Mutating a nanobody against a CPCC domain protein

The starting design is a nanobody that sits against a cysteine-rich CPCC domain-containing protein from Paenibacillaceae, using mainly its CDR3 loop and neighboring framework. Structures and effects on binding are all computed here, and none has been measured.

Target: MGYICPVCGYDELEKQPYDEKGNESFEICVCCSFEFGVDDMLYTFETYRMEWLSNGAKWLFDTRRSGNWNADEQLKNIDRIKPMYIPYHRPPKP

Starting nanobody: EVQLVESGGGQVETGGSLRLSCQASGSLDIFKVLAWFRQRPGKEREFVATIDTGDGSTTYGSSVKGRFTISRDNAKSTVYLQMNSLKPEDTAVYYCYARSLFLRSWGQGTQVTVSS

Modelled complex:
Amino acid sequence: MGYICPVCGYDELEKQPYDEKGNESFEICVCCSFEFGVDDMLYTFETYRMEWLSNGAKWLFDTRRSGNWNADEQLKNIDRIKPMYIPYHRPPKP
Amino acid sequence: EVQLVESGGGQVETGGSLRLSCQASGSLDIFKVLAWFRQRPGKEREFVATIDTGDGSTTYGSSVKGRFTISRDNAKSTVYLQMNSLKPEDTAVYYCYARSLFLRSWGQGTQVTVSS
Repeated sequence: MGYICPVCGYDELEKQPYDEKGNESFEICVCCSFEFGVDDMLYTFETYRMEWLSNGAKWLFDTRRSGNWNADEQLKNIDRIKPMYIPYHRPPKP
Repeated sequence: EVQLVESGGGQVETGGSLRLSCQASGSLDIFKVLAWFRQRPGKEREFVATIDTGDGSTTYGSSVKGRFTISRDNAKSTVYLQMNSLKPEDTAVYYCYARSLFLRSWGQGTQVTVSS
């Protein structure tokens, strides 16, 4: 059911951010606010993540955050994303 | 909330030039990146150009690199897109976009039509 954000590791996205053909979902992550298909043309995942962390890892929709939530633990979910769902060419797209 | 309004679109012949403007209702300094996207008929929105507000660095989509230039004037709260050597495939609605962490604003779009 849930898909993993390659930026922040949030694991309940409604859509796969990028399918196996590289098509973008245009979903906005409810945690870090990254929009797949738009912000990936402007930031790398890593540069956006660093900015998000340096600003306190705040949620776009804080009502979704669990009481025991921890950013460092959530980030570990990124390792579970299968490589075929991460585009070969991240921003800027050719 | 900052509003973005594009202008400068219109019809031009192949090989011609246009300059698009994007007027913000407030300071551009609250944004980390400023950008232009476009949407060709029947296609999804695609990246055109971006400028970092901190260091002024720019990046361009491969189809426009060398022909288009993004710039800004902070005193006028305006972002520009200078479009040279226009081709029919540049025909699209052009959108201004501004972004920082948890701030996001799109303009309404301006039509550019390049005739043969």

Numbering runs sequentially along each chain, without an antibody scheme. The binder's V33, F37, F47 and Y97 gather around a hydrophobic patch formed by target V38, M41 and L42. In CDR3, R99 and R104 reach toward acidic target residues, while L101 and F102 lie near target W52 and K58. Each step mutates the incumbent, the best design so far.

From what the model says, I30S likely has no effect on binding. Neither isoleucine nor serine makes steady contact with the target from this CDR1 position, which probably explains the indifference. The starting design stays the incumbent.

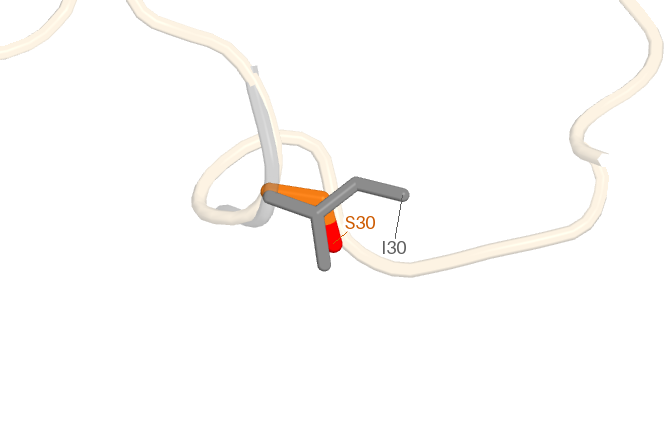
I30S is shown with the old side chain gray and the new one orange; target residues, blue in these close-ups, are too distant to appear here. Only one of the repeated predictions is pictured each time, with dashes for its possible hydrogen bonds; the discussion ignores those that don't recur across predictions.

Carrying Y97D, the modelled complex appears far less stable than the incumbent. The tyrosine rests on target V38 and L42 and hydrogen bonds to target D39. With aspartate, the model cannot place the binder reliably. Losing the ring and putting a negative charge near D39 are both plausible causes, and Y97 stays.

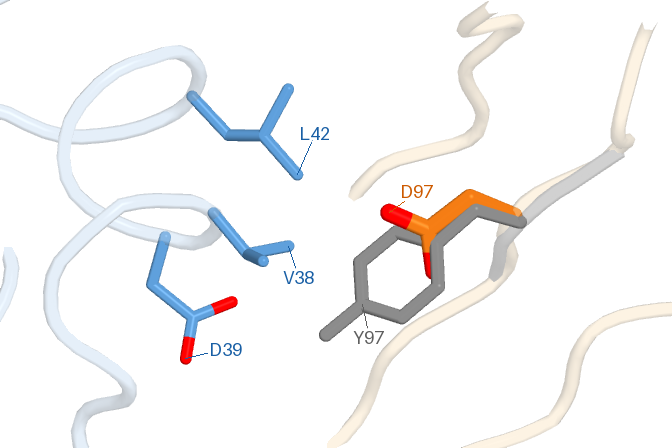
Y97D is overlaid on the earlier pose, beside target V38, D39 and L42.

According to the prediction, the Y97E variant binds far worse than the incumbent, so it is dropped. Again no trustworthy pose emerges. Glutamate reaches farther than aspartate, but it presumably brings the same mismatch to a hydrophobic spot bordered by an acid.

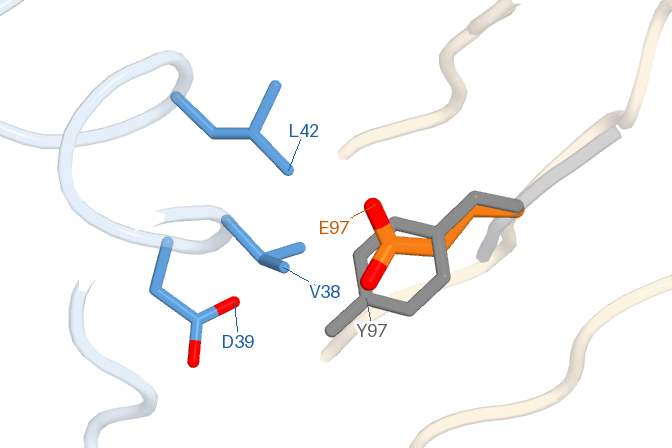
Y97E is overlaid on the earlier pose, beside target V38, D39 and L42.

Taken together, L101I+F102L+R104H appear to disfavor binding strongly and are discarded. I101 still touches target Y48 and W52, but L102 keeps only target K58 from the phenylalanine's broad footprint. R104 has salt bridges to target E35 and D39 and hydrogen bonds to target S33, whereas the shorter, mostly neutral histidine merely grazes target I28. That loss is a likely contributor, though the mutations cannot be separated here.

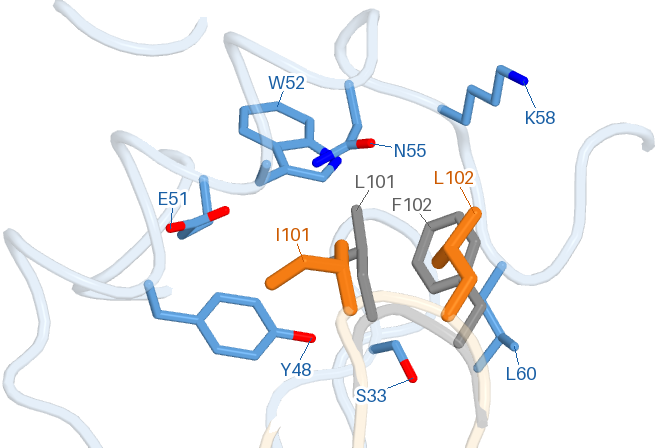
L101I and F102L are shown with target S33, Y48, W52 and K58.

Set against the incumbent, T58I+R99K+F102T shows far inferior predicted binding and is left behind. Binder position 58 has no steady contact either way, and K99 preserves the arginine's salt bridge to target D39 and hydrogen bonds to target S33 and Y48. The conspicuous loss is at 102, where threonine gives up the ring's contacts with target C32, S33 and K58 through L60. This makes F102T a suspect, without proving it responsible.

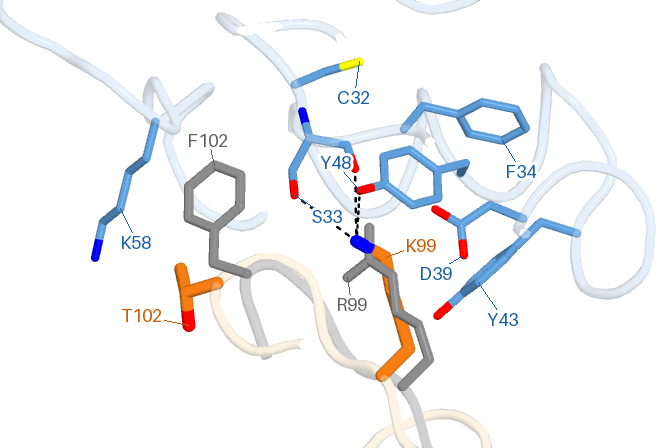
R99K and F102T are shown with target S33, D39, Y48 and K58.

If you make L101T+F102L+R104K, predicted binding stays about level, and the incumbent holds. T101 remains against target Y48 and W52 and adds hydrogen bonds to target E51 and N55, while L102 touches target N55 and K58. K104 retains only the salt bridge to target E35. The earlier set containing F102L fared much worse, so keeping a positive charge at 104 may matter, although the new bonds at 101 could also compensate.

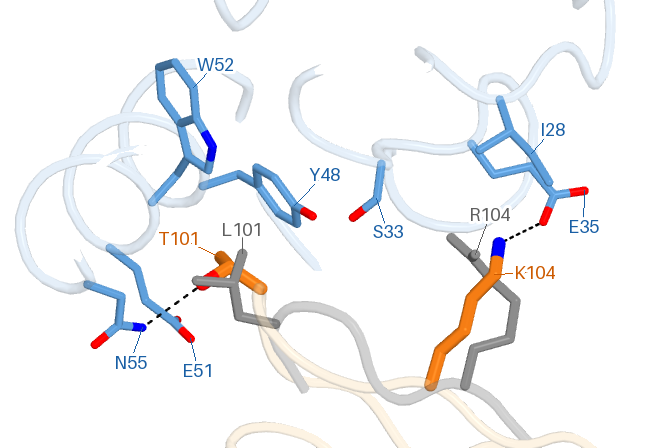
L101T and R104K are shown with target E35, Y48, E51 and N55.

The model suggests that R104G diminishes binding. Glycine forfeits the arginine's salt bridges, hydrogen bonds and contact with target I28, and the binder's Y97 also loses its bond to target D39. This lone mutation shows that the arginine contributes in the model, so it stays.

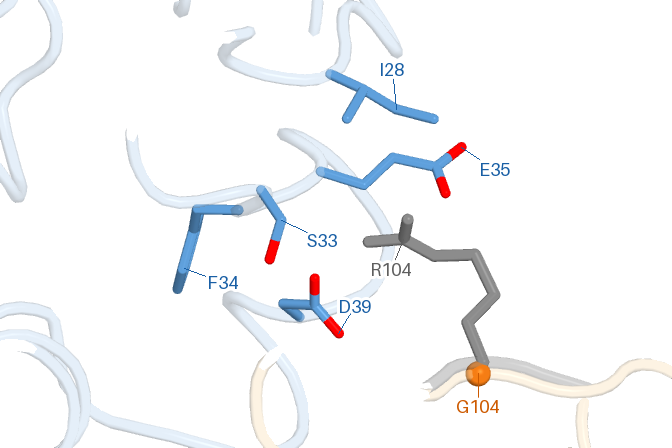
R104G is shown with target I28, S33, E35 and D39.

With K32R+R99M+R104H, the computed complex appears far less stable than the incumbent, and the set is rejected. The original K32 only brushes target Y43 and E51, but both replaced arginines pair with target D39. There is no dependable pose to inspect, though removing these charges together is a reasonable explanation.

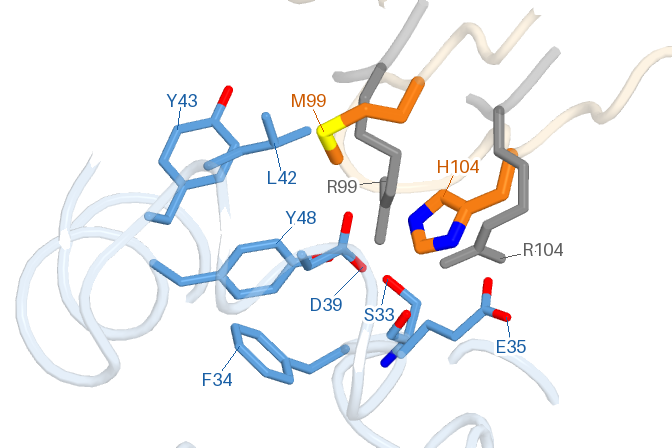
R104H and R99M are shown with target S33, E35, D39 and Y48.

The R104I variant is predicted to bind far worse than the incumbent, and it too lacks a credible pose. Isoleucine cannot replace the bonds to target S33, E35 and D39. It may fare worse than glycine because it also puts a branched, oily group beside those polar residues. R104 remains.

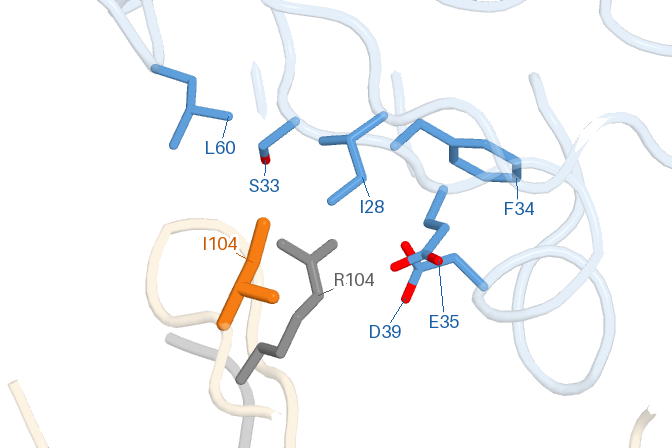
R104I is shown with target I28, S33, E35 and D39.

On its own, D52Q appears to favor binding in the model, giving a new incumbent. The CDR2 aspartate has no steady contact, and glutamine only skims target L42. Elsewhere, the binder's K65 gains a hydrogen bond to the backbone of target P94, while its F37 loses touch with target M41. Shedding a negative charge near an acidic surface may help, but the local contacts explain little.

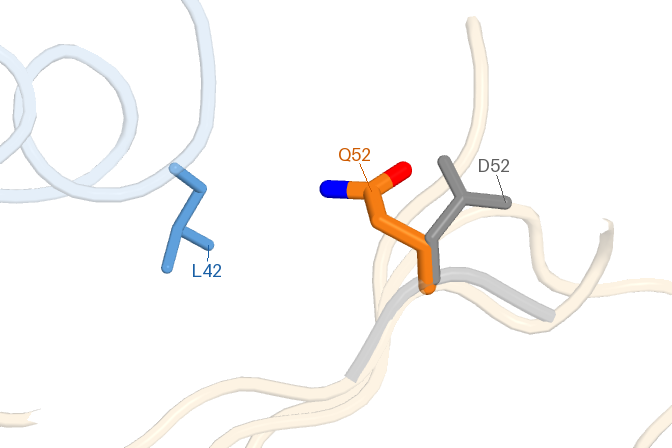
D52Q is shown with target L42.

Compared with this incumbent, T58I+F102S+R104F has far inferior predicted binding and goes no further. Binder position 58 grazes target P94 before and after. S102 gives up the contact with target K58 for faint ones with target S33 and L60. F104 still leans on target I28 but has none of the arginine's polar bonds, which suggests that bulk is a poor substitute for charge here.

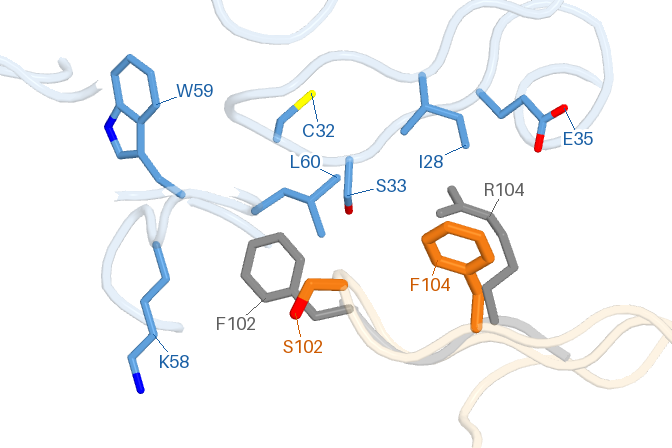
R104F and F102S are shown with target I28, S33, E35 and K58.

Make F102W, and predicted binding stays put. In the incumbent, the phenylalanine now rests only against target K58, and tryptophan does the same. The larger ring seems to find nothing more to hold, so F102 is retained.

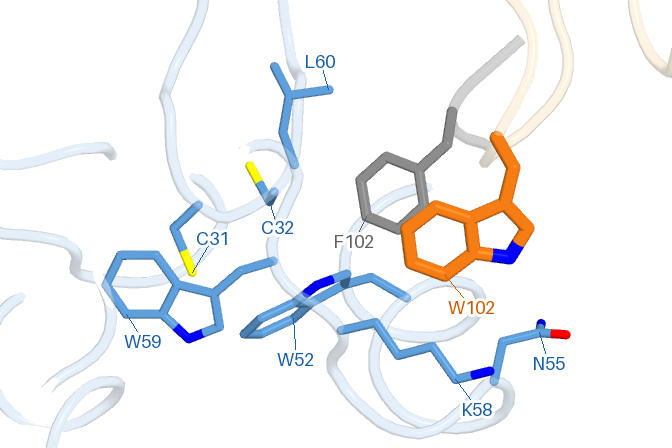
F102W is shown with target W52, N55, K58 and L60.

Going by the model, Y97F likely weakens binding. The ring still covers target V38 and L42, but without the hydroxyl it cannot hydrogen bond to target D39. The binder's A35 and F47 also lose contacts. Since the acids at this position fared far worse, both ring and hydroxyl appear useful, and the tyrosine stays.

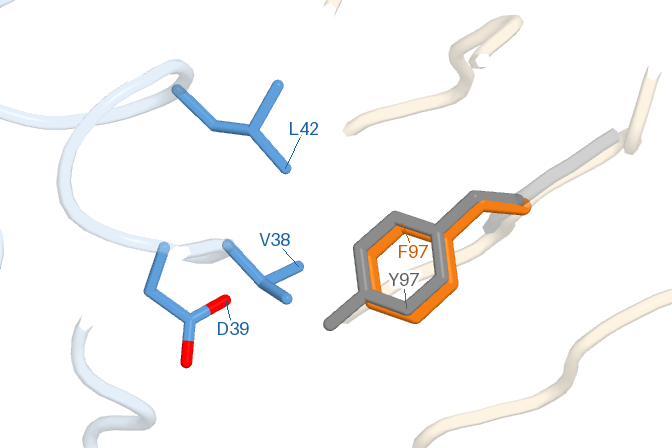
Y97F is shown with target V38, D39 and L42.

Carrying V33F, the predicted complex appears more stable, and this variant becomes the incumbent. Valine and phenylalanine both touch target L42 and Y43 from CDR1, but the ring probably covers them more fully. Nearby contacts shift too: the binder's F37 regains target M41 and its R99 meets target L42, while its A35 and F47 let go of L42.

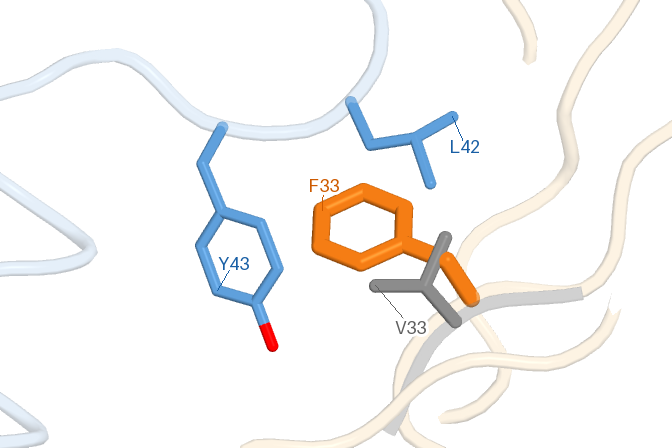
V33F is shown with target L42 and Y43.

According to the prediction, K32R+F33H+R99K binds much like the incumbent, which keeps its place. R32 maintains the salt bridge that K32 now makes to target E51, and H33 still lies on target L42 and Y43. K99 holds target D39 and Y48 but loses target S33 and L42. Keeping the charges and a ring may be enough, and R99K is evidently tolerable in this company.

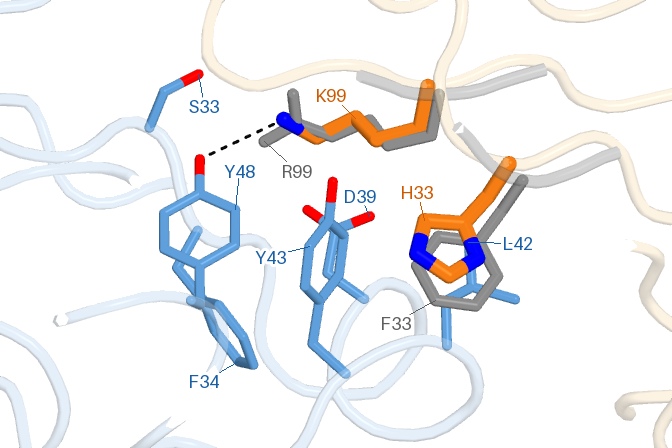
R99K and F33H are shown with target S33, D39, L42, Y43 and Y48.

As a group, L28I+K32R+T58S appear to favor binding in the model and are carried forward. Binder position 28 has no steady contact before or after, and S58 loses a faint touch on target P94. R32 keeps the salt bridge to target E51 and now lies against that residue instead of target Y43. These small shifts do not clearly explain the gain, and no single mutation can take the credit.

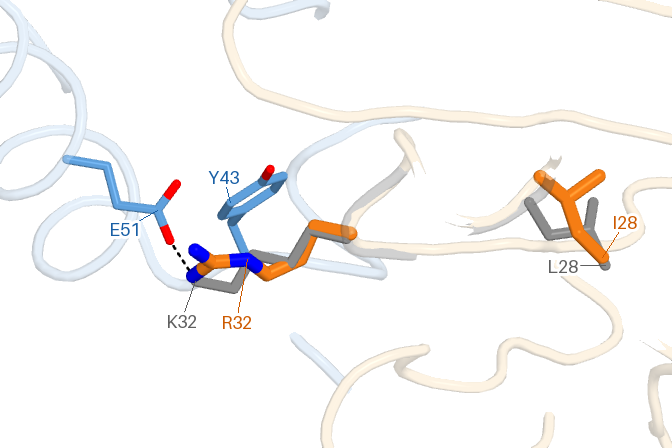
K32R and L28I are shown with target Y43 and E51.

Set against the incumbent, F33L+R99K+R104S gives far inferior predicted binding, with no reliable pose, and is not kept. It removes the ring over target L42 and Y43, alters a partner of target D39, and deletes the positive charge facing target E35. R104S fits the earlier losses at that position, but the other mutations may share the blame.

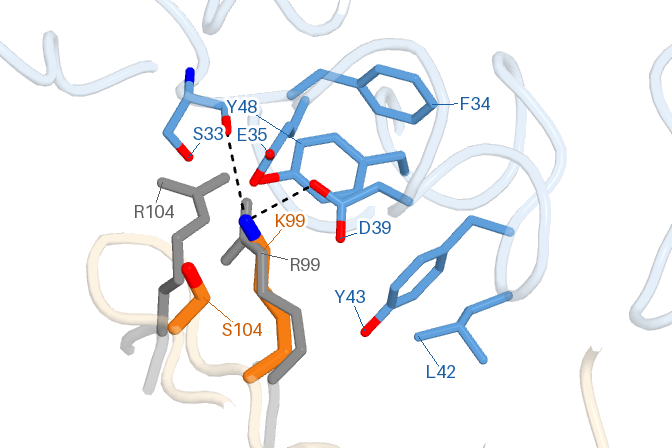
R99K and R104S are shown with target S33, E35, D39 and Y48.

The best design overall carries L28I+K32R+V33F+D52Q+T58S. It is predicted to bind far better than the start, with a confidently modelled interface and an unchanged CDR3.

Final nanobody: EVQLVESGGGQVETGGSLRLSCQASGSIDIFRFLAWFRQRPGKEREFVATIQTGDGSSTYGSSVKGRFTISRDNAKSTVYLQMNSLKPEDTAVYYCYARSLFLRSWGQGTQVTVSS

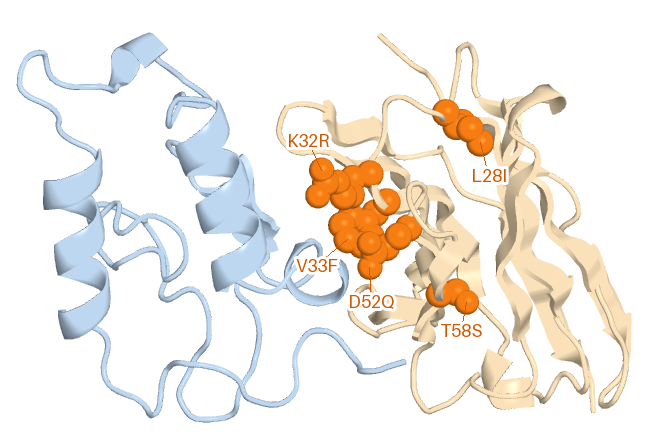
The final complex shows the target in pale blue and the binder in pale orange, with side chains that differ from the start as orange spheres.

The predictions favor a binder that covers the target's hydrophobic patch and meets the nearby acids with positive charge. They prefer tyrosine at binder position 97, for target V38, L42 and D39, and phenylalanine over valine at 33, for target L42 and Y43. Framework F37, F47 and W106 complete that cover. Long, positive side chains suit 99 and 104, facing target D39 and E35, with arginine the best-supported choice and lysine tolerated in some combinations. A positive residue at 32 pairs with target E51, and glutamine is preferred to aspartate at 52.

There seems to be more freedom at 101, against target Y48 and W52, and at 102, where sizeable hydrophobic residues are tolerated. The predictions argue against acids at 97, losing that tyrosine's hydroxyl, and uncharged residues at 104. Small polar residues at 102 and methionine at 99 also look risky, though they were only tried alongside other mutations.